A glutamate on a loop of the target, a polyketide cyclase/dehydrase from Pseudomonadota, both hydrogen-bonds to and rests against the first binding loop (CDR1) of the starting nanobody. Nearby, a helical stretch offers hydrophobic side chains bordered by aspartates. All structures here are computed, so every effect on binding is a prediction rather than a measurement.

Target sequence: MLAFPVGCSRAKLAFRNPRLLRQQGKIMWTHEESIETSAAPARIWQLFADVQGWKKWNKGIDNIQIHGPFSDGTTFTMQPPGEDVFTTTLIDVRENQGFTDETIIDGTRVLVHHKIVPLASGGSKIIYSTEITGPAAADFGPMVTADFPDVLSALKNIAELS

Starting binder: EVQLVESGGGVVQPGRSLRLSCAASGFTLSDYSMHWVRQAPGKGLEWIGNIIKGGIAYYNPSLKSLVTISRDDSTNTLYLQMNSLRAEDTAIYYCARGSKIFYLFRDEKTSWGKGTLVTVSS

This is the structural model for those sequences.
Amino acid sequence: MLAFPVGCSRAKLAFRNPRLLRQQGKIMWTHEESIETSAAPARIWQLFADVQGWKKWNKGIDNIQIHGPFSDGTTFTMQPPGEDVFTTTLIDVRENQGFTDETIIDGTRVLVHHKIVPLASGGSKIIYSTEITGPAAADFGPMVTADFPDVLSALKNIAELS
Amino acid sequence: EVQLVESGGGVVQPGRSLRLSCAASGFTLSDYSMHWVRQAPGKGLEWIGNIIKGGIAYYNPSLKSLVTISRDDSTNTLYLQMNSLRAEDTAIYYCARGSKIFYLFRDEKTSWGKGTLVTVSS
């Protein structure tokens, strides 16, 4: 068995998962989670637009800093608990409808879509989905999205408190 | 010096349980996100789960009902409990200190243990 390299070239971490093989012309990994809430779309939007406030309800964030208005092209930096800081870009900000952040790291592109769908009841369906393309997408996709149910539940809880 | 040493591997029969340990030295384990990853013979790496700085554990959905990650801060040790083992769970199991950007292959951000072999065989 090949030793797992400590301090060695990361080339030996190349993944052999069948989902890493090019199928349908492209290596892509996708995942989606959703939750329904009685909170109106505008309330969900307020929480999305308050990027500095995300760490108050999202336990996946230790530190966060947005570098401009909540609009297309603005970057923010985020530090997950016990991990290094990374930078992402807002690329599809639609008031009361959602936003997408894009992270490009070593040739891998990670998109996280955050959608707000109005319900007939006056509440909302909140949908988090991800698309990952590039090296290792399929092997690490579960890791990127494993906390979505917890994050959605936390968002529902804070949205319903007012 | 950061070191991670896995132990507890061996040959087990299908259907049995096994607990793996990862002893950490050179850093305080509870300050970091810690991961379990495995590699079956001839296969790529498969992320099992992690436990984040605040103590919440997350799991690969395909393994969620079979595994539990925990840690003991007083002994600076990470654990992987595996239940209902199957032949396809035969692999080298690694603990790692790192982040969700694991696939970025940054040396100073990711530290790996040497691995411990688990063989599930009748």
């Amino acid at each position: 068995m090949l030793a797992f390299p400590v301090g060695c070239s990361r080339a030996k971490l190349a993944f052999r998962n069948p989902r890493l093989l090019r199928q349908q012309g492209k290596i892509m990994w996708t995942h989606e989670e959703s939750i329904e809430t009685s909170a109106a779309p505008a309330r969900i939007w307020q929480l999305f637009a308050d990027v500095q406030g995300w760490k108050k309800w999202n336990k996946g964030i230790d530190n966060i800093q947005i570098h401009g208005p909540f609009s297309d092209g603005t970057t923010f930096t985020m530090q997950p608990p016990g991990e290094d800081v990374f930078t992402t870009t807002l690329i599809d900000v639609r008031e009361n409808q959602g936003f997408t952040d894009e992270t490009i790291i070593d040739g891998t592109r990670v998109l996280v879509h955050h959608k707000i769908v109005p319900l007939a009841s006056g509440g909302s369906k909140i949908i988090y989905s991800t698309e990952i393309t590039g090296p290792a997408a399929a092997d690490f996709g579960p890791m990127v999205t494993a906390d979505f149910p917890d994050v959605l539940s936390a968002l529902k809880n804070i949205a319903e408190l007012s | 010096e950061v070191q991670l040493v896995e132990s507890g591997g061996g040959v087990v029969q299908p259907g049995r349980s096994l607990r793996l340990s990862c002893a950490a030295s050179g850093f305080t384990l509870s300050d970091y996100s810690m991961h379990w990853v495995r590699q079956a013979p001839g296969k790529g790496l498969e992320w099992i789960g992690n436990i984040i700085k605040g103590g919440i554990a997350y799991y690969n959905p395909s393994l969620k009902s079979l595994v539990t990650i925990s840690r003991d801060d007083s002994t600076n040790t990470l654990y992987l409990q595996m239940n209902s083992l199957r032949a396809e769970d035969t692999a080298i199991y690694y603990c790692a200190r790192g982040s969700k950007i694991f696939y970025l292959f940054r040396d100073e951000k990711t530290s790996w243990g040497k691995g411990t072999l688990v063989t599930v065989s009748s």

Residues are numbered sequentially along each chain, not by an antibody scheme. Each round changes the running best, which at first is the starting binder.

## Round 1: Y58K

The binder's Tyr58, in CDR2, lies against target Ala146, Asp147 and Asp150 and hydrogen-bonds to the last. The predicted effect of Y58K on binding, judged against the running best, is a reduction.

Lysine forms a salt bridge with Asp150 and still touches Asp147, but leaves Ala146, while binder Lys53 loses target Gly82. The new charge pair apparently does not repay the accompanying rearrangement. Tyrosine stays.

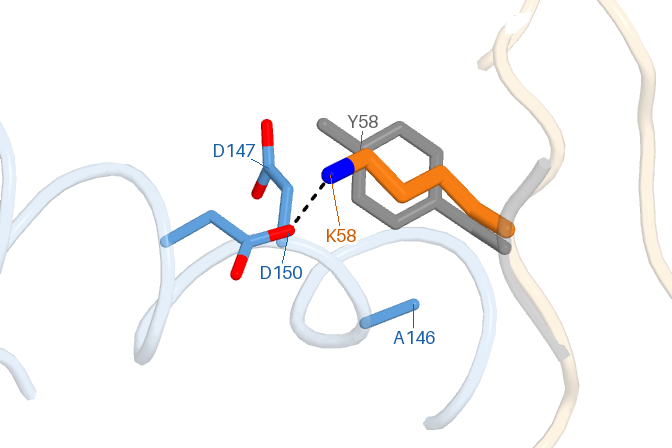
Y58K, with the old side chain gray, the new one orange, and target Ala146, Asp147 and Asp150 blue. These views use one predicted model apiece and draw its polar contacts as dashes; some don't hold up in repeat predictions, and the text doesn't count them.

## Round 2: F102L

In CDR3, the binder's Phe102 rests on target Phe140. It seems from the models that F102L, when placed in the running best, is favorable to binding.

The binder shifts, and leucine meets target Ile105 instead. A branched hydrophobic side chain may settle more easily than a ring in this pose. F102L is carried forward.

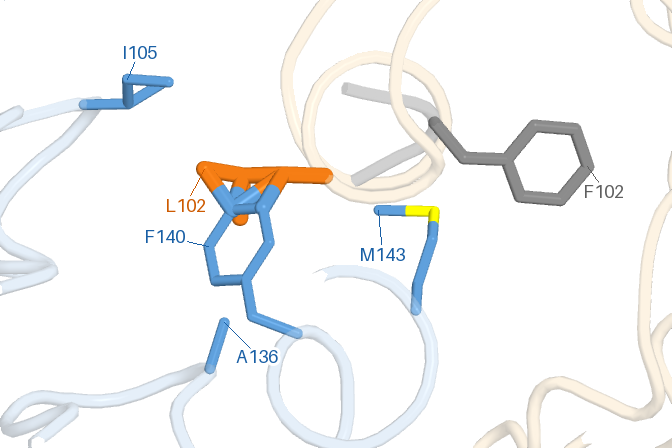
F102L beside target Ile105, Phe140 and Met143.

## Round 3: Y58F

Y58F removes the hydroxyl through which binder Tyr58 bonds to target Asp150. The predicted direction for binding is downward.

Phenylalanine still covers target Ala146, Asp147 and Asp150, but cannot make the hydrogen bond. A wholly nonpolar ring is probably a poorer neighbor for these carboxylates, and the change is dropped.

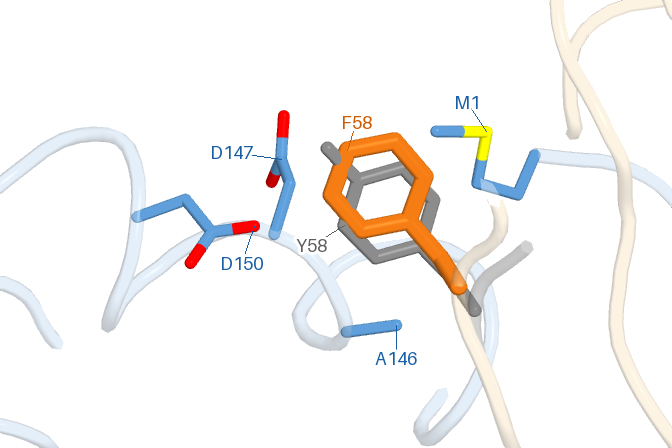
Y58F beside target Ala146, Asp147 and Asp150.

## Round 4: G98S

The binder's Gly98, in CDR3, only grazes target Gly82 and Glu83. In the G98S variant, the bond with the target is predicted to be stronger than in the running best.

Serine makes no lasting target contact, but the pose moves. Binder Ser99 leaves target Glu83 and pairs backbone to backbone with target Asp84, which binder Lys100 now touches too. Binder Pro61 reaches target Pro142. Hydrogen bonds from binder His35 to Glu83 and binder Tyr58 to target Asp150 are lost. Serine is less flexible than glycine and may help indirectly by shaping the loop. G98S is kept.

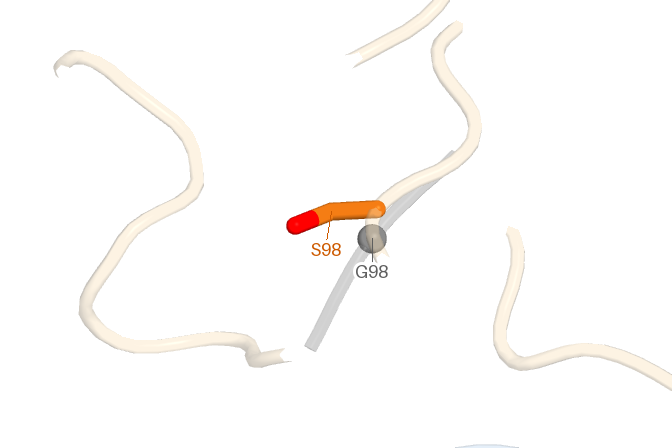
G98S, with no target residue close enough to be drawn.

## Round 5: Y58H

Binder Tyr58 now touches target Ala146, Asp147 and Asp150 without a hydrogen bond. The binder is modified through Y58H, and its predicted affinity holds steady.

Histidine lies against Ala146 and Asp147 and hydrogen-bonds to Asp150. The smaller polar ring seems to trade some packing for a bond of similar worth. The running best keeps tyrosine.

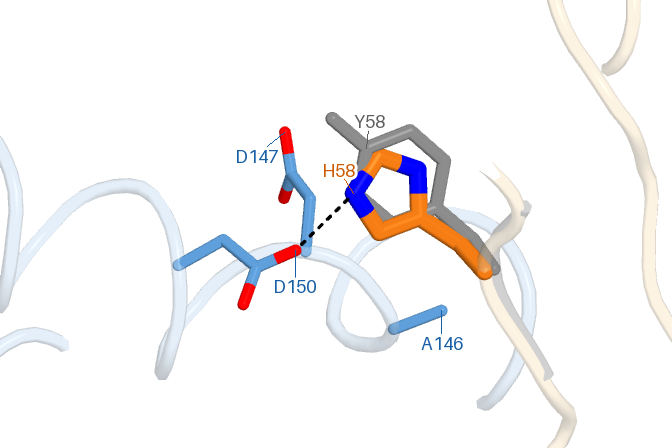
Y58H beside target Ala146, Asp147 and Asp150.

## Round 6: T110I

The binder's Thr110, in CDR3, has no persistent contact with the target. In the T110I variant, modeled recognition of the target is poorer.

Isoleucine makes no contact either, yet binder Ser99 gives up its bonds to target Asp84 for one to Glu83, and binder Pro61 leaves target Pro142. Binder His35 and Tyr58 regain their hydrogen bonds. This largely reverses the rearrangement of round 4, suggesting that threonine supports the loop's shape. The change is dropped.

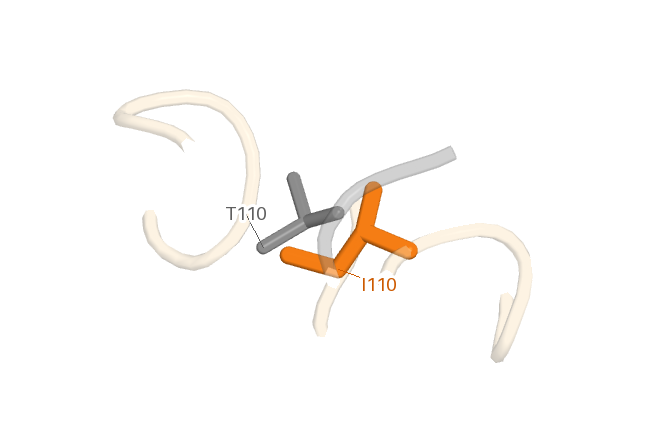
T110I, with the old binder laid onto the new pose and no target residue near enough to draw.

## Round 7: Y58N

Y58N replaces the binder ring lying on target Ala146, Asp147 and Asp150 with a short amide. Its computed effect on binding, judged against the running best, is neutral.

Asparagine only brushes Ala146 and Asp147, and the shifted pose brings binder Leu45 onto target Phe15, perhaps in compensation. Taken together, the variants suggest that an uncharged polar group suits position 58, although lysine and phenylalanine were tried in earlier backgrounds. Tyrosine remains.

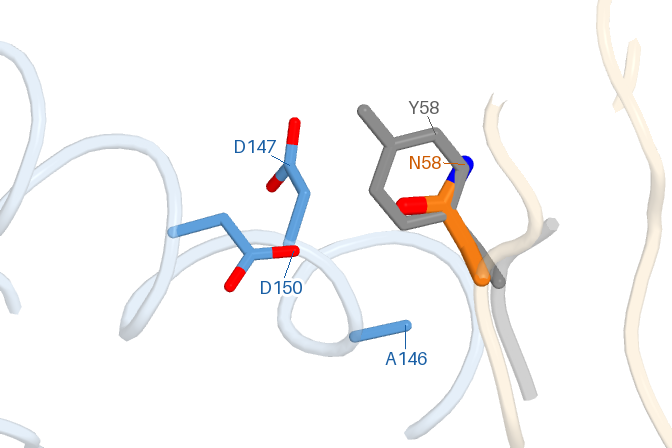
Y58N beside target Ala146, Asp147 and Asp150.

## Round 8: I52M

In CDR2, binder Ile52 sits against target Pro81. Placed in the running best, I52M appears favorable to predicted binding.

Methionine touches both target Pro80 and Pro81. Its longer, unbranched side chain can probably follow the nonpolar faces of two proline rings where isoleucine reaches one. I52M is carried forward.

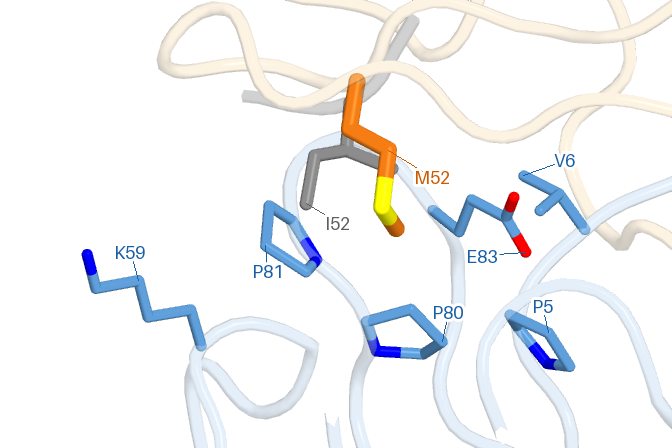
I52M beside target Lys59, Pro80, Pro81 and Glu83.

## Round 9: N50M

The binder's Asn50, also in CDR2, makes only glancing contact with target Glu83. With N50M, predicted binding moves downward.

Methionine engages Glu83 no more closely. Binder Phe105 gains target Phe15, but binder Ser33 loses its backbone hydrogen bond with target Gly82. A larger, nonpolar side chain beside the glutamate may disturb the fit of this target loop. Asparagine stays.

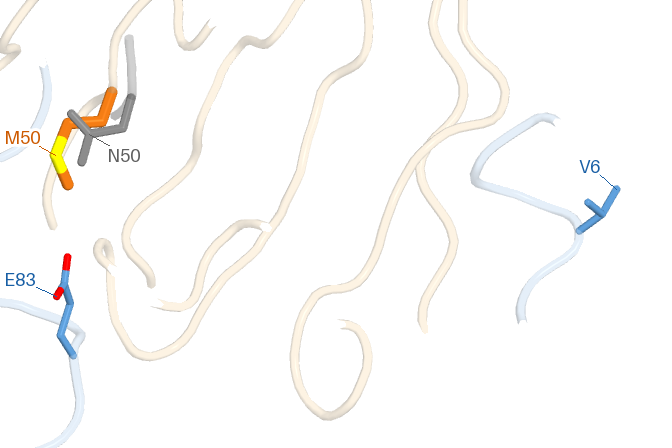
N50M beside target Val6 and Glu83.

## Round 10: R106S

Binder Arg106, in CDR3, lies against target Phe140 and Asp106 and forms a salt bridge with that aspartate. In the R106S variant, the modeled bond with the target is far weaker than in the running best.

Serine hydrogen-bonds to Asp106 and, through its backbone, to target Arg10, but the salt bridge is gone. Neither it nor binder Leu102 now holds Phe140, and binder Met52 loses target Pro80. Arginine probably supplies a combination of charge and reach that small hydrogen-bonding groups cannot replace, and it is retained.

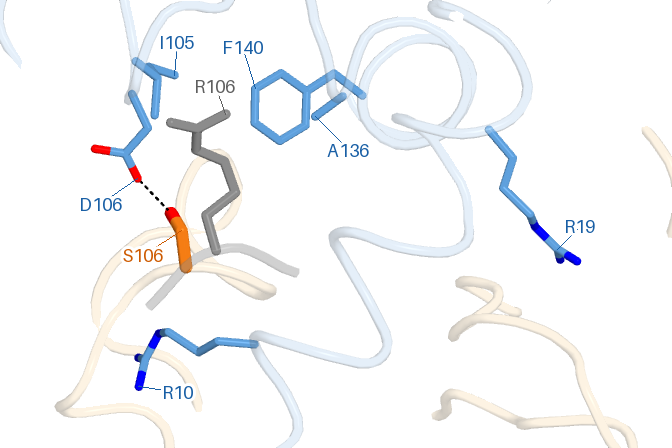
R106S beside target Arg10, Asp106 and Phe140.

## Round 11: L102V

Binder Leu102 now nestles among target Ile105, Phe140, Met143 and Val144. L102V shortens this side chain by one carbon, and the expected affinity falls.

Valine keeps Ile105 and Phe140 but misses Met143 and Val144, and binder Arg106 slips off Phe140. Valine seems too short to span this hydrophobic patch, so leucine stays.

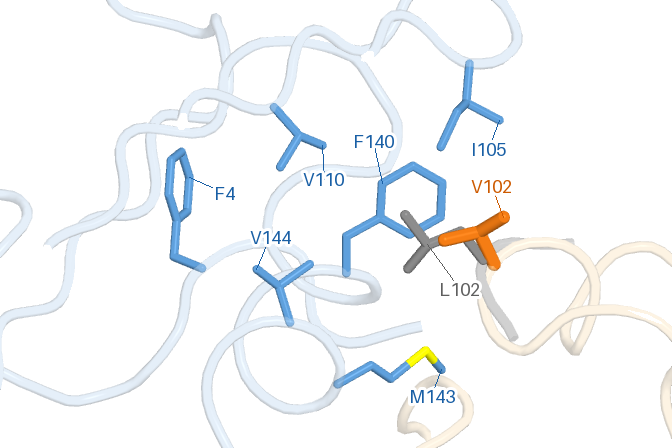
L102V among target Ile105, Phe140, Met143 and Val144.

## Round 12: K53R

In the running best, Lys53 of CDR2 leans on target Pro81 and Gly82. In the K53R variant, predicted recognition of the target is intact.

Arginine keeps Pro81, leaves Gly82 and forms a salt bridge with target Asp62, as lysine does in the starting binder. The two long cations appear interchangeable here, and lysine is kept.

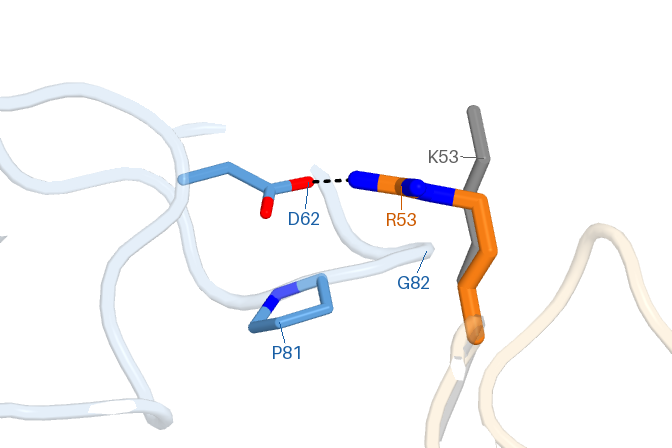
K53R beside target Asp62, Pro81 and Gly82.

## Round 13: M52K

M52K puts a charge where binder Met52 covers target Pro80 and Pro81. Its predicted effect on binding, judged against the running best, is a reduction.

Lysine abandons the prolines for a salt bridge with target Glu83. Despite some new contacts elsewhere, binder Leu102 loses target Met143 and Val144, and binder Pro61 loses target Pro142. Nonpolar packing is probably worth more here than the charge pair. Methionine stays.

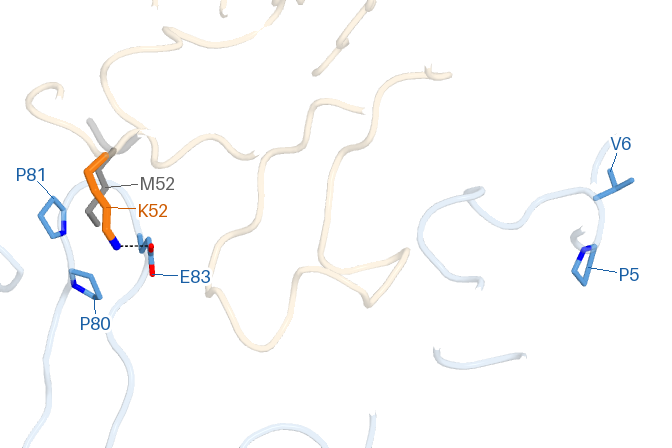
M52K beside target Pro80, Pro81 and Glu83.

## Round 14: D107T

The binder's Asp107, in CDR3, makes no sustained contact with the target. It seems from the models that D107T is strongly unfavorable to binding.

Threonine also stays clear of the target. Binder Tyr58 regains its bond to target Asp150, but binder Met52, Ser99 and Leu102 lose contacts with target Pro80, Asp84 and Met143, respectively. These differences do not readily explain so large an effect. The aspartate, which is retained, may organize CDR3 from within.

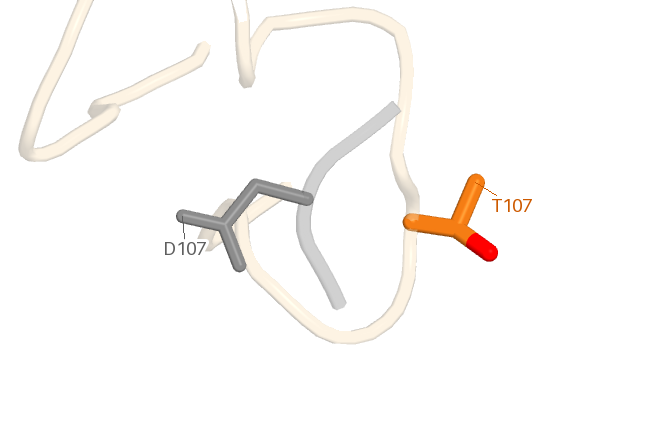
D107T, with the old binder laid onto the new pose and no target residue near enough to draw.

## Round 15: F105N

Binder Phe105, in CDR3, rests against Asp139 and Met143 of the target helix. For F105N, the computed direction of binding is downward.

Asparagine finds no stable partner. Binder His35 and Tyr58 recover their hydrogen bonds, but contacts with target Pro80 and Pro142 and the backbone pairing with target Asp84 disappear. The ring likely braces CDR3 against the helix, and the change is dropped.

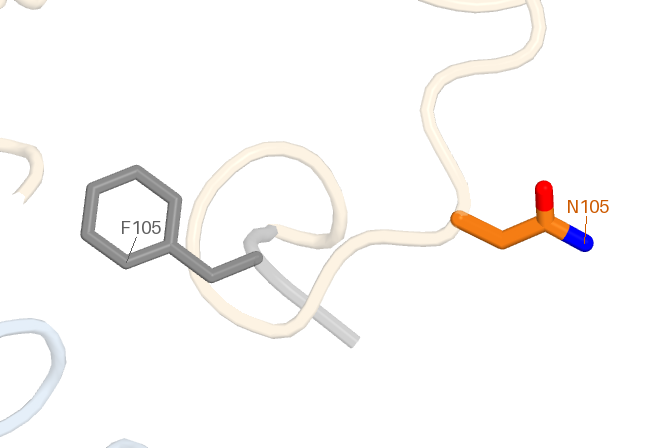
F105N, with the old binder laid onto the new pose and no target residue near enough to draw.

## Round 16: L102F

L102F restores the starting ring where binder Leu102 touches target Ile105, Phe140, Met143 and Val144. The predicted affinity holds steady.

Phenylalanine reaches the same residues, though binder Arg106 loses Phe140. Leucine's advantage in round 2 therefore seems to depend on context: with Ser98 and Met52 in the binder, either side chain fits. Leucine remains.

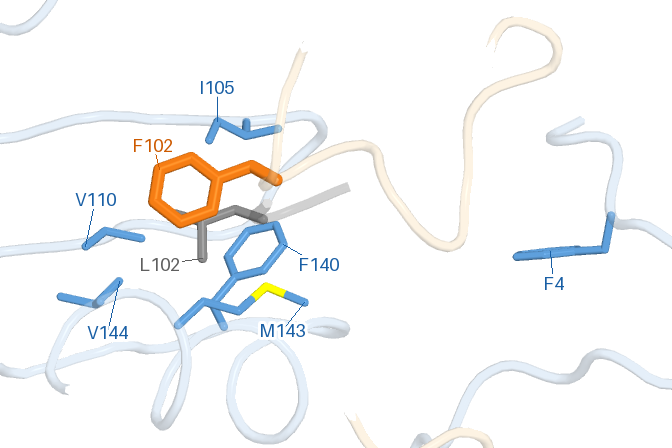
L102F among target Ile105, Phe140, Met143 and Val144.

## What the target asks of a binder

The overall best design combines F102L, G98S and I52M. It is predicted to bind far better than the start, and its interface is modeled with confidence.

Final binder: EVQLVESGGGVVQPGRSLRLSCAASGFTLSDYSMHWVRQAPGKGLEWIGNIMKGGIAYYNPSLKSLVTISRDDSTNTLYLQMNSLRAEDTAIYYCARSSKILYLFRDEKTSWGKGTLVTVSS

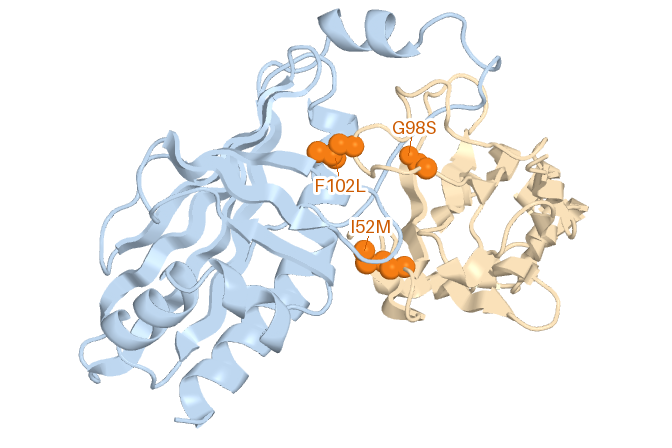
The final complex, with the target pale blue, the binder pale orange and the side chains that differ from the start as orange spheres.

The predictions favor hydrophobic side chains with enough reach: methionine at binder position 52 across target Pro80 and Pro81, leucine or phenylalanine at 102 among target Ile105, Phe140, Met143 and Val144, and phenylalanine at 105 against the helix. They strongly favor arginine at 106, paired with target Asp106.

The target loop from Gly82 to Asp84 is held by hydrogen bonds from binder Ser33, Ser99 and Ile101, and framework Trp47 lies on the helix, though none of these binder positions is varied. Binder Ser98, Asp107 and Thr110 are favored without lasting target contact, probably because they shape CDR3. Binder position 53 accepts lysine or arginine, and 58 accepts tyrosine, histidine or asparagine.

In the binder, the predictions disfavor short side chains at 102, 105 and 106, threonine at 107, and nonpolar replacements at 50, 58 and 110. They also disfavor lysine at 52 or 58, even though each finds a salt bridge on this acidic surface.